User: What chemical problem does this site pose for a binder?

Advisor: The target is the DNA binding domain-containing protein annotated as a methylated-DNA-[protein]-cysteine S-methyltransferase, from Bacteria candidate phyla. The site is largely helical and mixes tryptophans and leucines with histidines and charged residues, so a binder must cover greasy surface without stranding polar groups. Every structure and binding effect described here is a prediction, not a measurement.

User: The binder is a nanobody, with residues numbered sequentially along the chain.

The target sequence is: MSKISDTVLNIVGSIPKGKVASYGQVALMAGFPRGARRVGWILHQLGDNSPWWRIINNSGRISTSCLEHTALLQKELLINEGVRVTNKLKIDIEKYRYRPNSN

The starting nanobody, our first reference, is: EVQLVESGGGLVQAGGSLRLFCAASGFTVSNYPMAWLRQAPGKRREWVALILANGDIIYADSVKDRFTISRDNAKNTVSLQMNSLKPEDTAIYFCARLRGPNFDLWGQGTQVTVSS

The predicted pose of the binder on its target:
């Protein structure tokens, strides 16, 4: 497992229940601006024990690029953590955004 | 070498109960999120219940309060207790392991038929 993958997985693993981050936010935190696609790839390949469902796109939407039932499962996982998700898979990302070192 | 084997399916009258079992080999079930999914004739496969590695449980709305997922770490099995069964619960039920956002390991499925 590469240093890049470890860094991404550690950042995602630090996101608490009820908070979300965008792929771009995680990429920036990992030191790889414009690496959002790479973060998505890492989570799909190496995200076994990470809370991958807390990662959404920059517009606040659950990605539908993978599997249809995975998007609905991600919605239910987020709702279970107290995150409001609309029928169109939209989240008010600024309301739930993970902000490290806040509070 | 890694596999999942479902059992416990069968024919049952509406209102009845049935318990499905999923035996895992080659890996430890408590280390991964484990799920039950089902596929009715002519329909897409849908998830039914999920148990996370930490023990948190989530159900699909259609089965909430009727189905219970559980895990037996000593036997390395996952179970699905299905109560108050309805004809629309008729489907092939699959046990699956979640790796990241993907179900990467599936059992062969077990048929559940609920007659009216």
């Amino acid at each position: 497992m590469s240093k890049i993958s470890d860094t991404v997985l550690n950042i995602v693993g630090s996101i608490p229940k009820g908070k979300v981050a965008s792929y771009g936010q995680v990429a920036l935190m990992a030191g790889f601006p414009r690496g959002a696609r790479r973060v998505g790839w890492i989570l799909h390949q190496l995200g076994d024990n990470s809370p991958w469902w807390r990662i959404i796109n920059n517009s606040g939407r659950i990605s539908t690029s993978c599997l249809e039932h995975t998007a609905l499962l991600q919605k239910e996982l987020l709702i279970n953590e107290g995150v409001r998700v609309t029928n169109k898979l939209k989240i008010d990302i600024e309301k739930y955004r993970y902000r490290p070192n806040s509070n | 070498e890694v596999q999942l084997v479902e059992s416990g399916g069968g024919l049952v009258q509406a209102g009845g109960s049935l318990r499905l079992f999923c035996a895992a080999s080659g890996f430890t079930v408590s280390n991964y999120p484990m799920a039950w999914l089902r596929q009715a004739p002519g329909k897409r496969r849908e998830w039914v219940a999920l148990i996370l590695a930490n023990g948190d449980i989530i159900y699909a709305d259609s089965v909430k309060d009727r189905f219970t997922i559980s895990r037996d770490n000593a036997k390395n099995t996952v179970s699905l207790q299905m109560n108050s069964l309805k004809p629309e619960d008729t489907a092939i039920y699959f046990c699956a392991r979640l790796r990241g956002p993907n179900f990467d390991l599936w059992g062969q499925g077990t048929q559940v038929t609920v007659s009216s």

What happens with Asn31Leu, Leu50Val and Phe103Gln together?

Advisor: In the binder, Asn31 grazes target Asn49, Leu50 lies against target Leu73 and Leu77, and Phe103 against His69 and Leu73. Predicted affinity is much lower, and no reliable complex emerges. Losing hydrophobic surface around Leu73 may be responsible, though the substitutions cannot be separated.

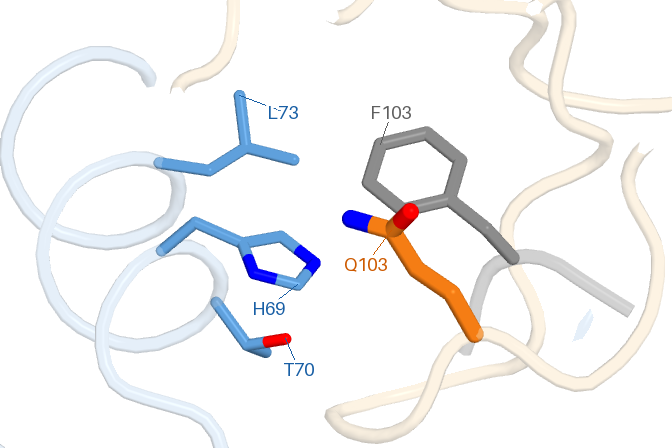
Phe103Gln near target His69, Thr70 and Leu73, with the old side chain gray, the new one orange and target residues blue. Each close-up shows one of several predicted models, with close polar atoms joined by dashes; a bond that most other predictions lack is treated as absent in the text.

User: What about Leu52Arg?

Advisor: Binder Leu52, in CDR2, rests on target Trp53 and Leu77. Predicted affinity is higher, so this becomes the reference. Arg52 only brushes Trp53, but binder Arg45 and Trp47 reach target His69 and Leu72, and the Gly100 backbone gains a hydrogen bond to target Asp48. Binder Leu50 leaves Leu77, and Asp56 loses its salt bridge to target Lys17. Any benefit seems indirect, since the arginine's own contact does not explain it.

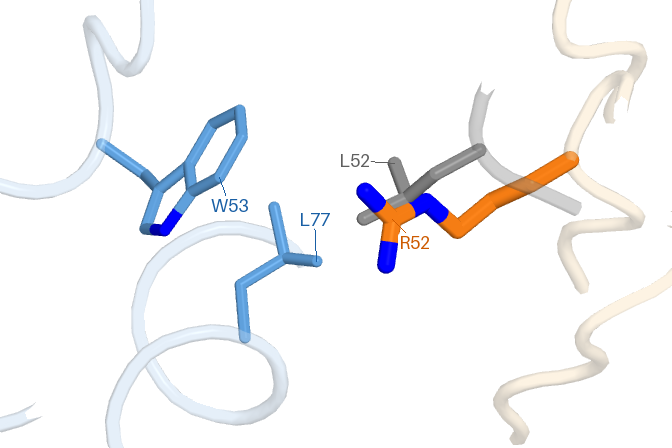
Leu52Arg beside target Trp53 and Leu77.

User: And Gly100Arg, Pro101Thr and Asn102Lys in CDR3?

Advisor: The Gly100 backbone hydrogen-bonds to target Asp48 and Trp52. Pro101 sits among target Leu43, His44, Trp52 and Leu67, its backbone bonding to Thr70, while Asn102 hydrogen-bonds to His44. Predicted affinity is far lower, without a dependable binding mode. Replacing both glycine and proline probably reshapes this closely engaged loop.

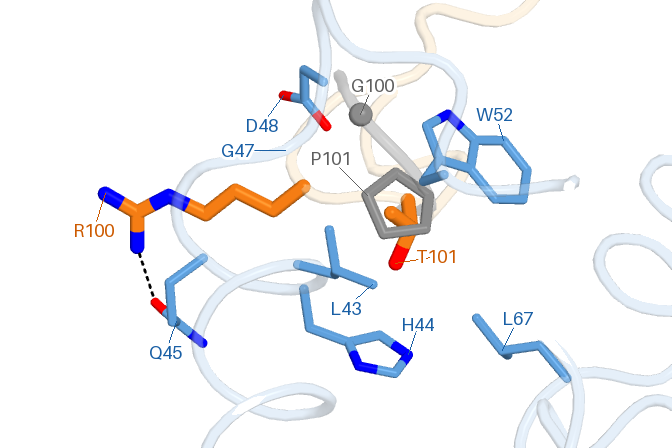
Pro101Thr and Gly100Arg near target Leu43, His44, Asp48 and Trp52.

User: How does Tyr59Asn with Gly100Glu fare?

Advisor: Binder Tyr59 only skims target Glu76, whereas Gly100 makes those backbone bonds. The pair gives much lower predicted affinity and an uncertain placement. Glutamate may crowd the loop and repel target Asp48, although it is not tested alone.

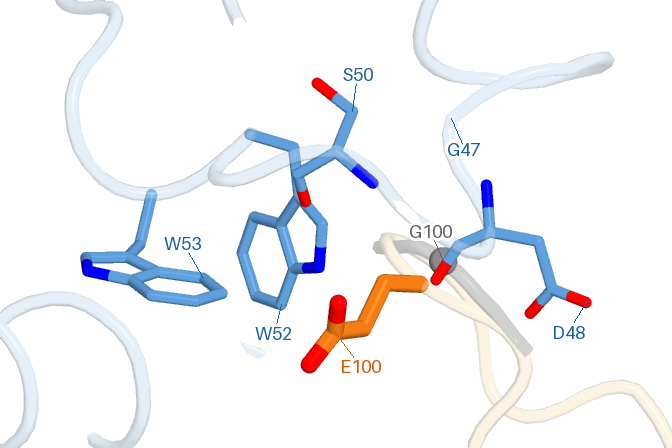
Gly100Glu, laid onto the earlier design's pose, near target Gly47, Asp48 and Trp52.

User: What do Pro33Trp and Asn102Arg do?

Advisor: Pro33, in CDR1, has no lasting target contact, and Asn102 bonds to the backbone and side chain of target His44. Predicted affinity is higher, and both are carried forward. Trp33 covers target Trp53 and Leu77, the patch Leu52 once occupied. Arg102 still lies against His44 and bonds to its backbone, while binder Arg44 gains a salt bridge to target Glu68. A large ring plausibly suits that hydrophobic patch, but either substitution could contribute.

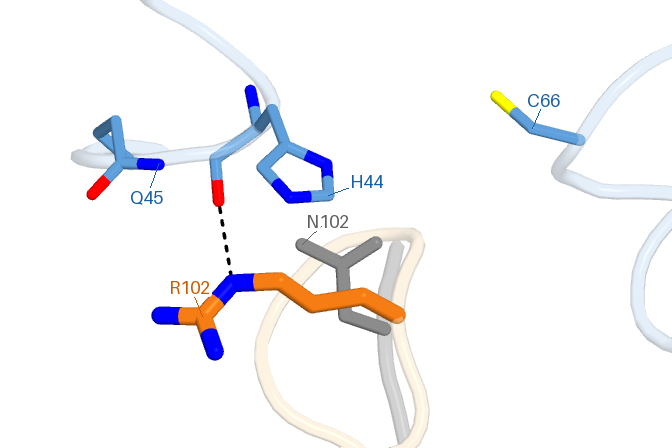
Asn102Arg beside target His44, Gln45 and Cys66.

User: And Phe103Leu alone?

Advisor: Binder Phe103 now leans on target His69 and Thr70. With leucine, predicted affinity is lower. Leu103 makes only glancing contact with target Leu67 and His69, suggesting that a flat ring fits here better than a branched chain.

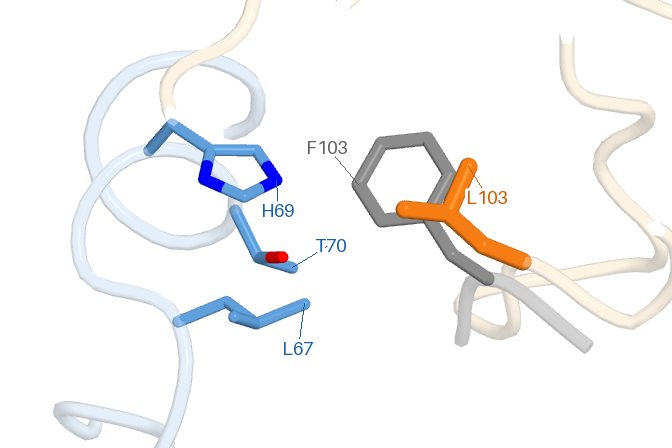
Phe103Leu near target Leu67, His69 and Thr70.

User: What about Arg52Tyr with Gly100Met?

Advisor: Binder Arg52 just reaches target Leu77, and Gly100 still bonds to target Asp48 and Trp52. Predicted affinity is much lower, with no trustworthy arrangement of the complex. Methionine is neutral, so if position 100 is responsible, bulk or backbone shape could matter regardless of charge.

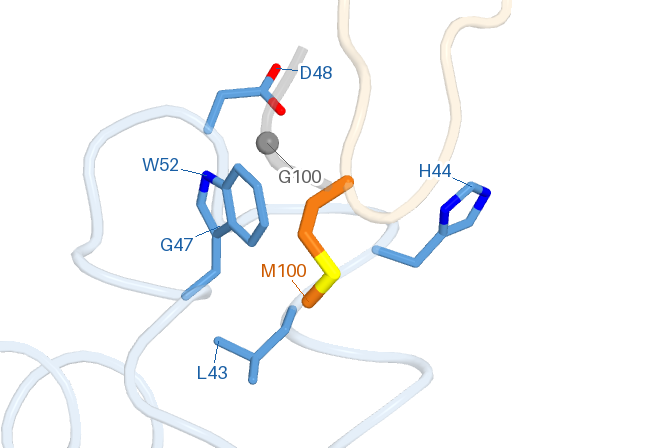
Gly100Met near target Leu43, His44, Asp48 and Trp52.

User: And Gly100His with Arg102Ser?

Advisor: These replace the same glycine and the arginine that holds target His44. Again, predicted affinity is far lower. His100 keeps the backbone bond to target Asp48 but trades the one to Trp52 for packing, and Ser102 merely grazes Thr70. Despite some new contacts, binder Arg99, Pro101 and Trp47 lose packing against target Asp48, Leu43 and Leu72, respectively. The loop appears to shift off its seat.

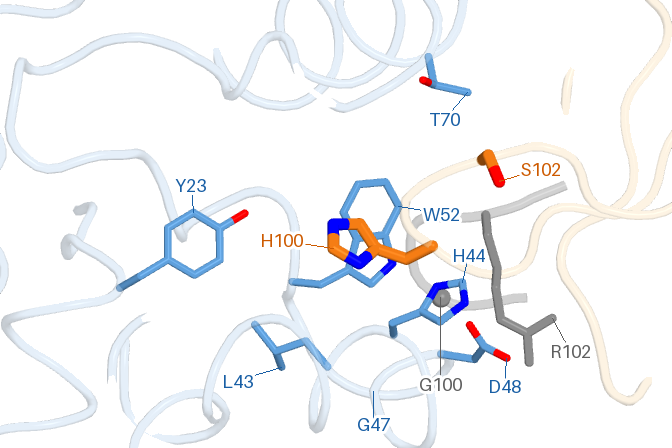
Gly100His and Arg102Ser among target His44, Asp48, Trp52 and Thr70.

User: What happens with Trp33Tyr, Asp56Asn and Ile58Val?

Advisor: Binder Trp33 covers target Trp53 and Leu77, Ile58 also meets Leu77, and Asp56 has no regular partner. This candidate's predicted affinity is lower. Tyr33 only brushes Trp53, Val58 moves to target Glu76, Asn56 stays unengaged, and binder Phe103 loses His69. Uncovering the hydrophobic patch is a likely cost.

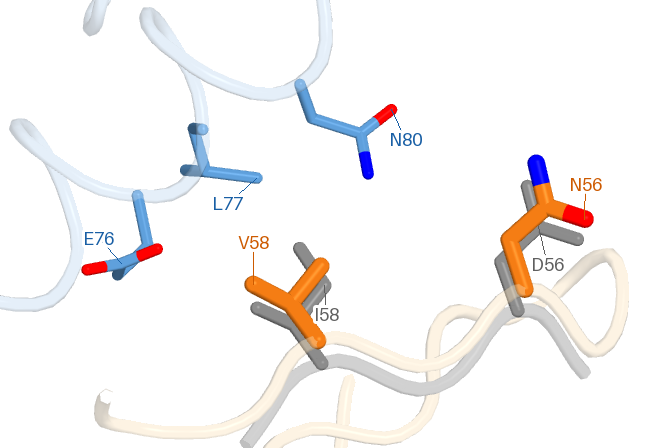
Ile58Val and Asp56Asn near target Glu76, Leu77 and Asn80.

User: How about Trp33Asp, Tyr59Trp and Pro101Leu?

Advisor: Trp33 lies on that patch, Tyr59 skims target Glu76, and Pro101 nestles against target Leu43, His44 and Trp52. Predicted affinity is lower than the reference's. Leu101 keeps proline's partners and Trp59 still skims Glu76, but Asp33 has no stable contact, and binder Ile58 shifts from Leu77 to Glu76 and Asn80. A small acid is probably poor cover for the patch, though losing proline may also count.

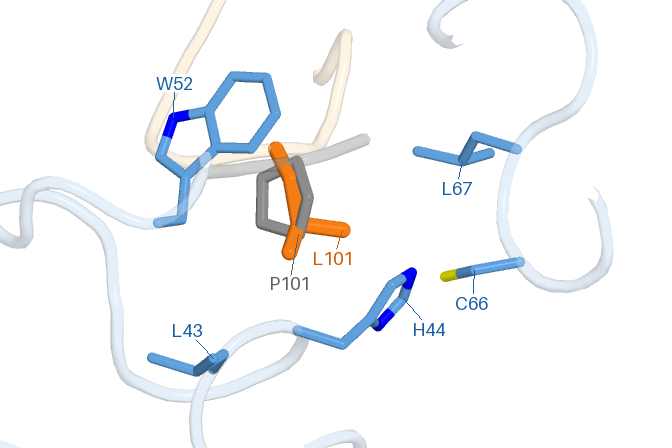
Pro101Leu against target Leu43, His44 and Trp52.

User: And Gly100Gln with Arg102Lys?

Advisor: Gly100 bonds to target Asp48 and Trp52, and Arg102 to the His44 backbone. The result is much lower predicted affinity. Gln100 bonds to target Leu43 and His44 instead, Lys102 moves to Leu67, and binder Pro101 loses Leu43 and Trp52. New hydrogen bonds apparently do not compensate for displacing the loop.

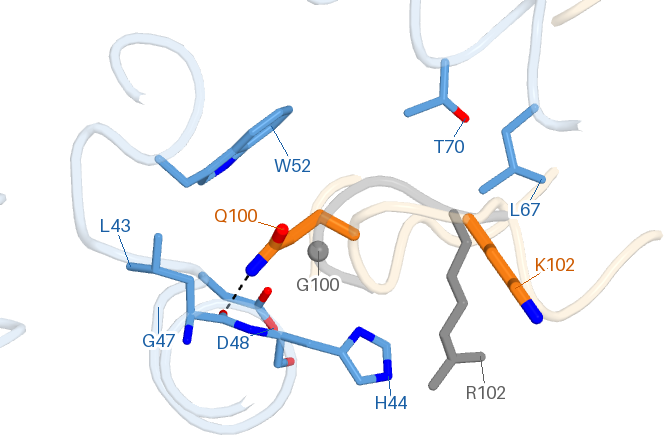
Gly100Gln and Arg102Lys, with the old binder laid onto the new pose, near target Leu43, His44, Trp52 and Leu67.

User: What does Pro101Thr do by itself?

Advisor: The proline ring fits against target Leu43, His44 and Trp52. Predicted affinity is lower with threonine. Thr101 retains His44 and Trp52 and adds a hydrogen bond to His44, but misses Leu43. That bond seems worth less than proline's nonpolar fit and rigidity.

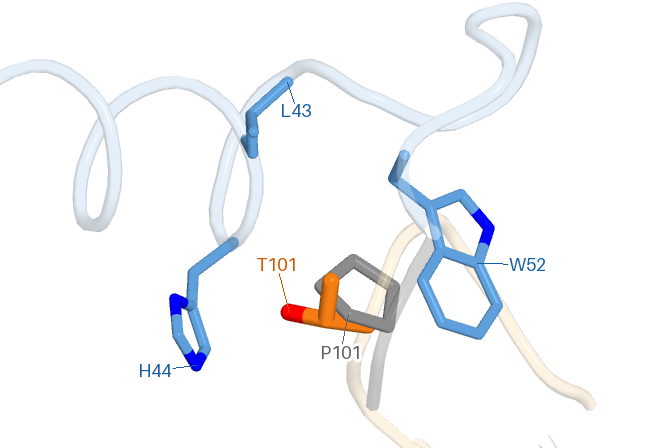
Pro101Thr beside target Leu43, His44 and Trp52.

User: What about Ile58Arg and Gly100Lys?

Advisor: Binder Ile58 touches target Leu77, and Gly100 lies close against Asp48 and Trp52. Predicted affinity is far lower, and the binding geometry is unresolved. Lysine might be expected to suit Asp48, but room for a side chain is probably lacking; the arginine could also hurt.

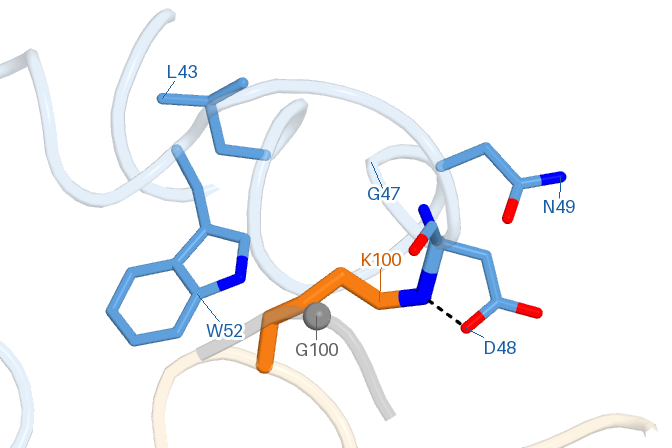
Gly100Lys near target Gly47, Asp48 and Trp52.

User: And Arg99Ile, Pro101Ala and Phe103Pro?

Advisor: Binder Arg99 forms a salt bridge with target Asp48, Pro101 meets Leu43, His44 and Trp52, and Phe103 meets His69 and Thr70. Together they give much lower predicted affinity and no credible complex. Removing a charge pair and both rings presumably leaves CDR3 little grip.

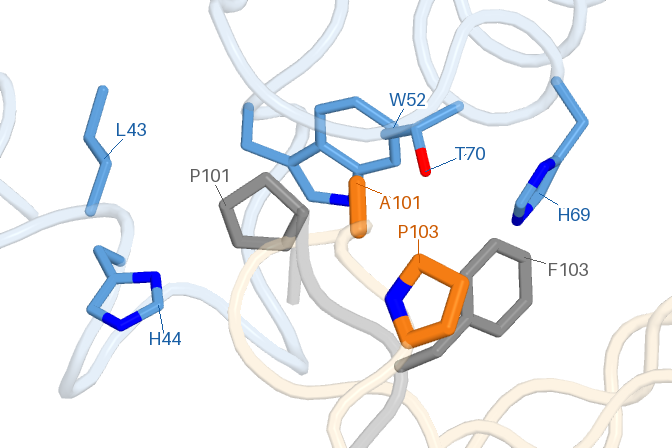
Pro101Ala and Phe103Pro near target His44, Trp52, His69 and Thr70.

User: How do Leu98Tyr, Gly100Ile and Pro101Leu fare?

Advisor: Binder Leu98 lightly contacts target Trp52, Thr70 and Leu73, just ahead of the closely fitted glycine and proline. Predicted affinity is much lower, with no reliable placement. Leu101 appeared earlier in a milder loss, so crowding at 100 or 98 is a reasonable suspect.

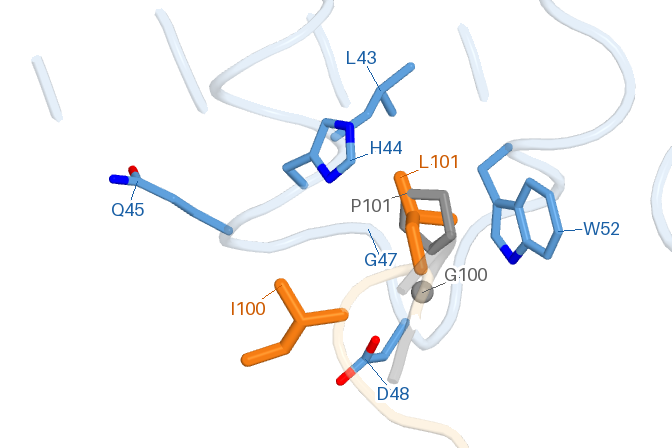
Pro101Leu and Gly100Ile near target Leu43, His44, Asp48 and Trp52.

User: And Pro101Ala alone?

Advisor: This removes the ring lying against target Leu43, His44 and Trp52. Predicted affinity is far lower, a larger loss than with threonine. Ala101 still reaches His44 and Trp52 but not Leu43. A methyl group likely fills too little space and leaves the loop more flexible.

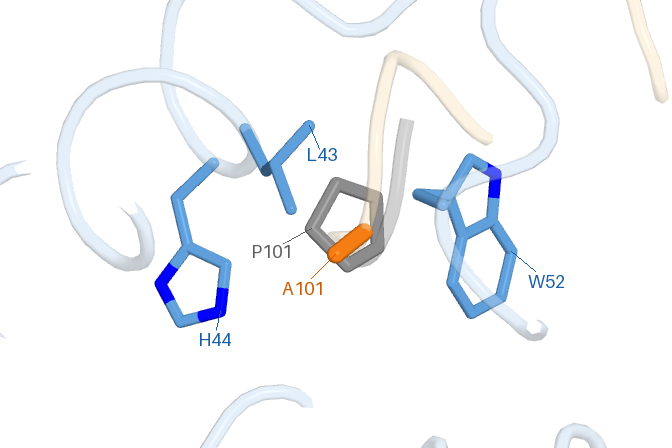
Pro101Ala beside target Leu43, His44 and Trp52.

User: What about Ile58Val with Phe103Tyr?

Advisor: Binder Ile58 contacts target Leu77, and Phe103 contacts His69 and Thr70. Predicted affinity is higher, making this the reference. Val58 lies against target Glu76, while Tyr103 keeps phenylalanine's partners. Retaining a ring fits the leucine result, but the contacts do not explain the gain or show which substitution supplies it.

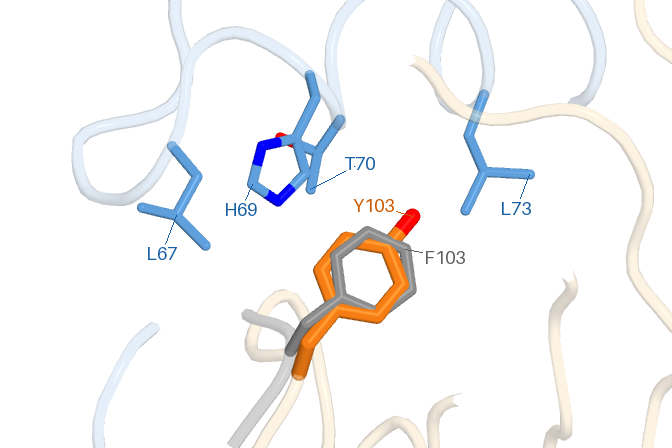
Phe103Tyr near target Leu67, His69, Thr70 and Leu73.

User: And Pro101Arg with Arg102Asp?

Advisor: Pro101 sits against target Leu43, His44 and Trp52, and Arg102 bonds to the His44 backbone. Here predicted affinity is much lower. Arg101 keeps Leu43 and Trp52 and hydrogen-bonds to target Tyr23 and Gln74, while Asp102 bonds to the His44 side chain. These contacts do not explain the loss; missing proline's rigidity or placing an acid near target Asp48 might.

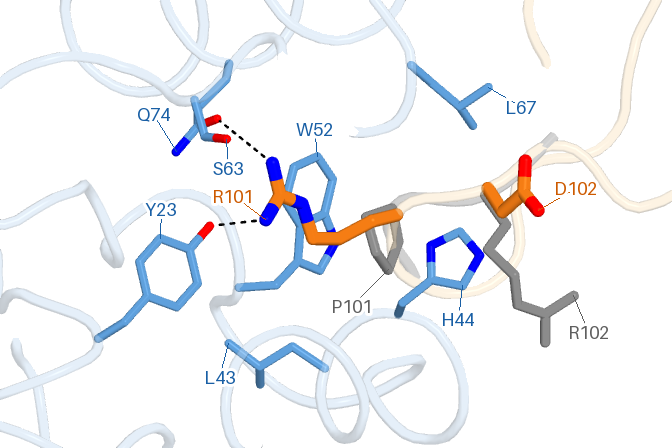
Pro101Arg and Arg102Asp among target Tyr23, His44, Trp52 and Gln74.

User: What do Tyr32Ala, Asn54Asp and Asp56Ile do?

Advisor: None of these binder residues, in CDR1 and CDR2, contacts the target consistently. Predicted affinity is higher, and all three are kept. Ile56 just reaches target Asn80, while Ala32 and Asp54 remain unengaged. Binder Asp61 gains a salt bridge to target Lys75, and Arg102 takes over from Arg99 in pairing with Asp48. The effect may be indirect, and no single substitution can be credited.

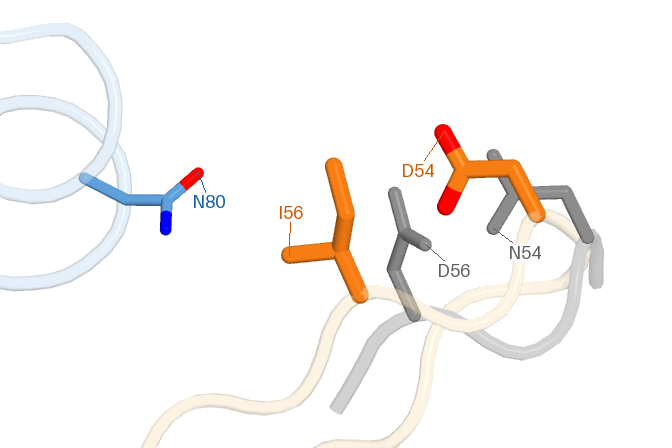
Asp56Ile and Asn54Asp near target Asn80.

User: Which design is best overall?

Advisor: That candidate, which carries Tyr32Ala, Pro33Trp, Leu52Arg, Asn54Asp, Asp56Ile, Ile58Val, Asn102Arg and Phe103Tyr. Its predicted affinity is much higher than the starting nanobody's, and its interface is modelled with confidence.

Its sequence is: EVQLVESGGGLVQAGGSLRLFCAASGFTVSNAWMAWLRQAPGKRREWVALIRADGIIVYADSVKDRFTISRDNAKNTVSLQMNSLKPEDTAIYFCARLRGPRYDLWGQGTQVTVSS

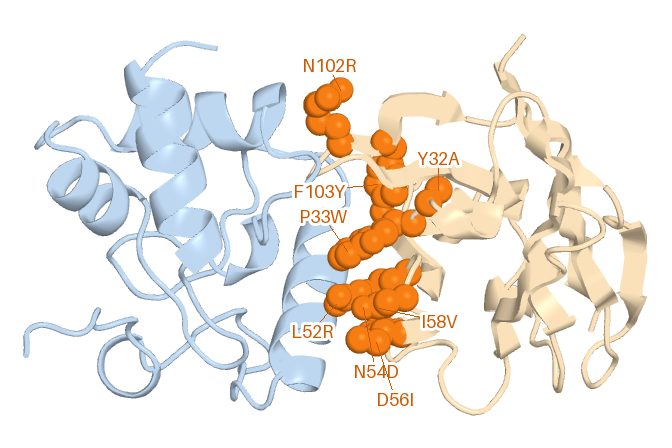
The whole final complex, with the target pale blue, the binder pale orange and side chains that differ from the start as orange spheres.

User: So what does this target want from a binder?

Advisor: The predictions favor a closely fitted CDR3: Gly100 bonding through its backbone to target Trp52, Pro101 against Leu43, His44 and Trp52, arginines at 99 and 102 around Asp48 and His44, and an aromatic ring at 103 against His69 and Thr70.

They also favor tryptophan at binder position 33, over target Trp53 and Leu77. Binder Leu37, Trp47, Leu50 and Val58 supply nonpolar contact along the target from His69 to Glu76, while Asp61 and Lys64 pair with target Lys75 and Glu76.

The changes to avoid are replacing Pro101, losing the ring at 103, shrinking Trp33 and adding a side chain at 100, although the last two are seen only alongside other substitutions. In these models, extra hydrogen bonds do not make up for disturbing the loop's fit.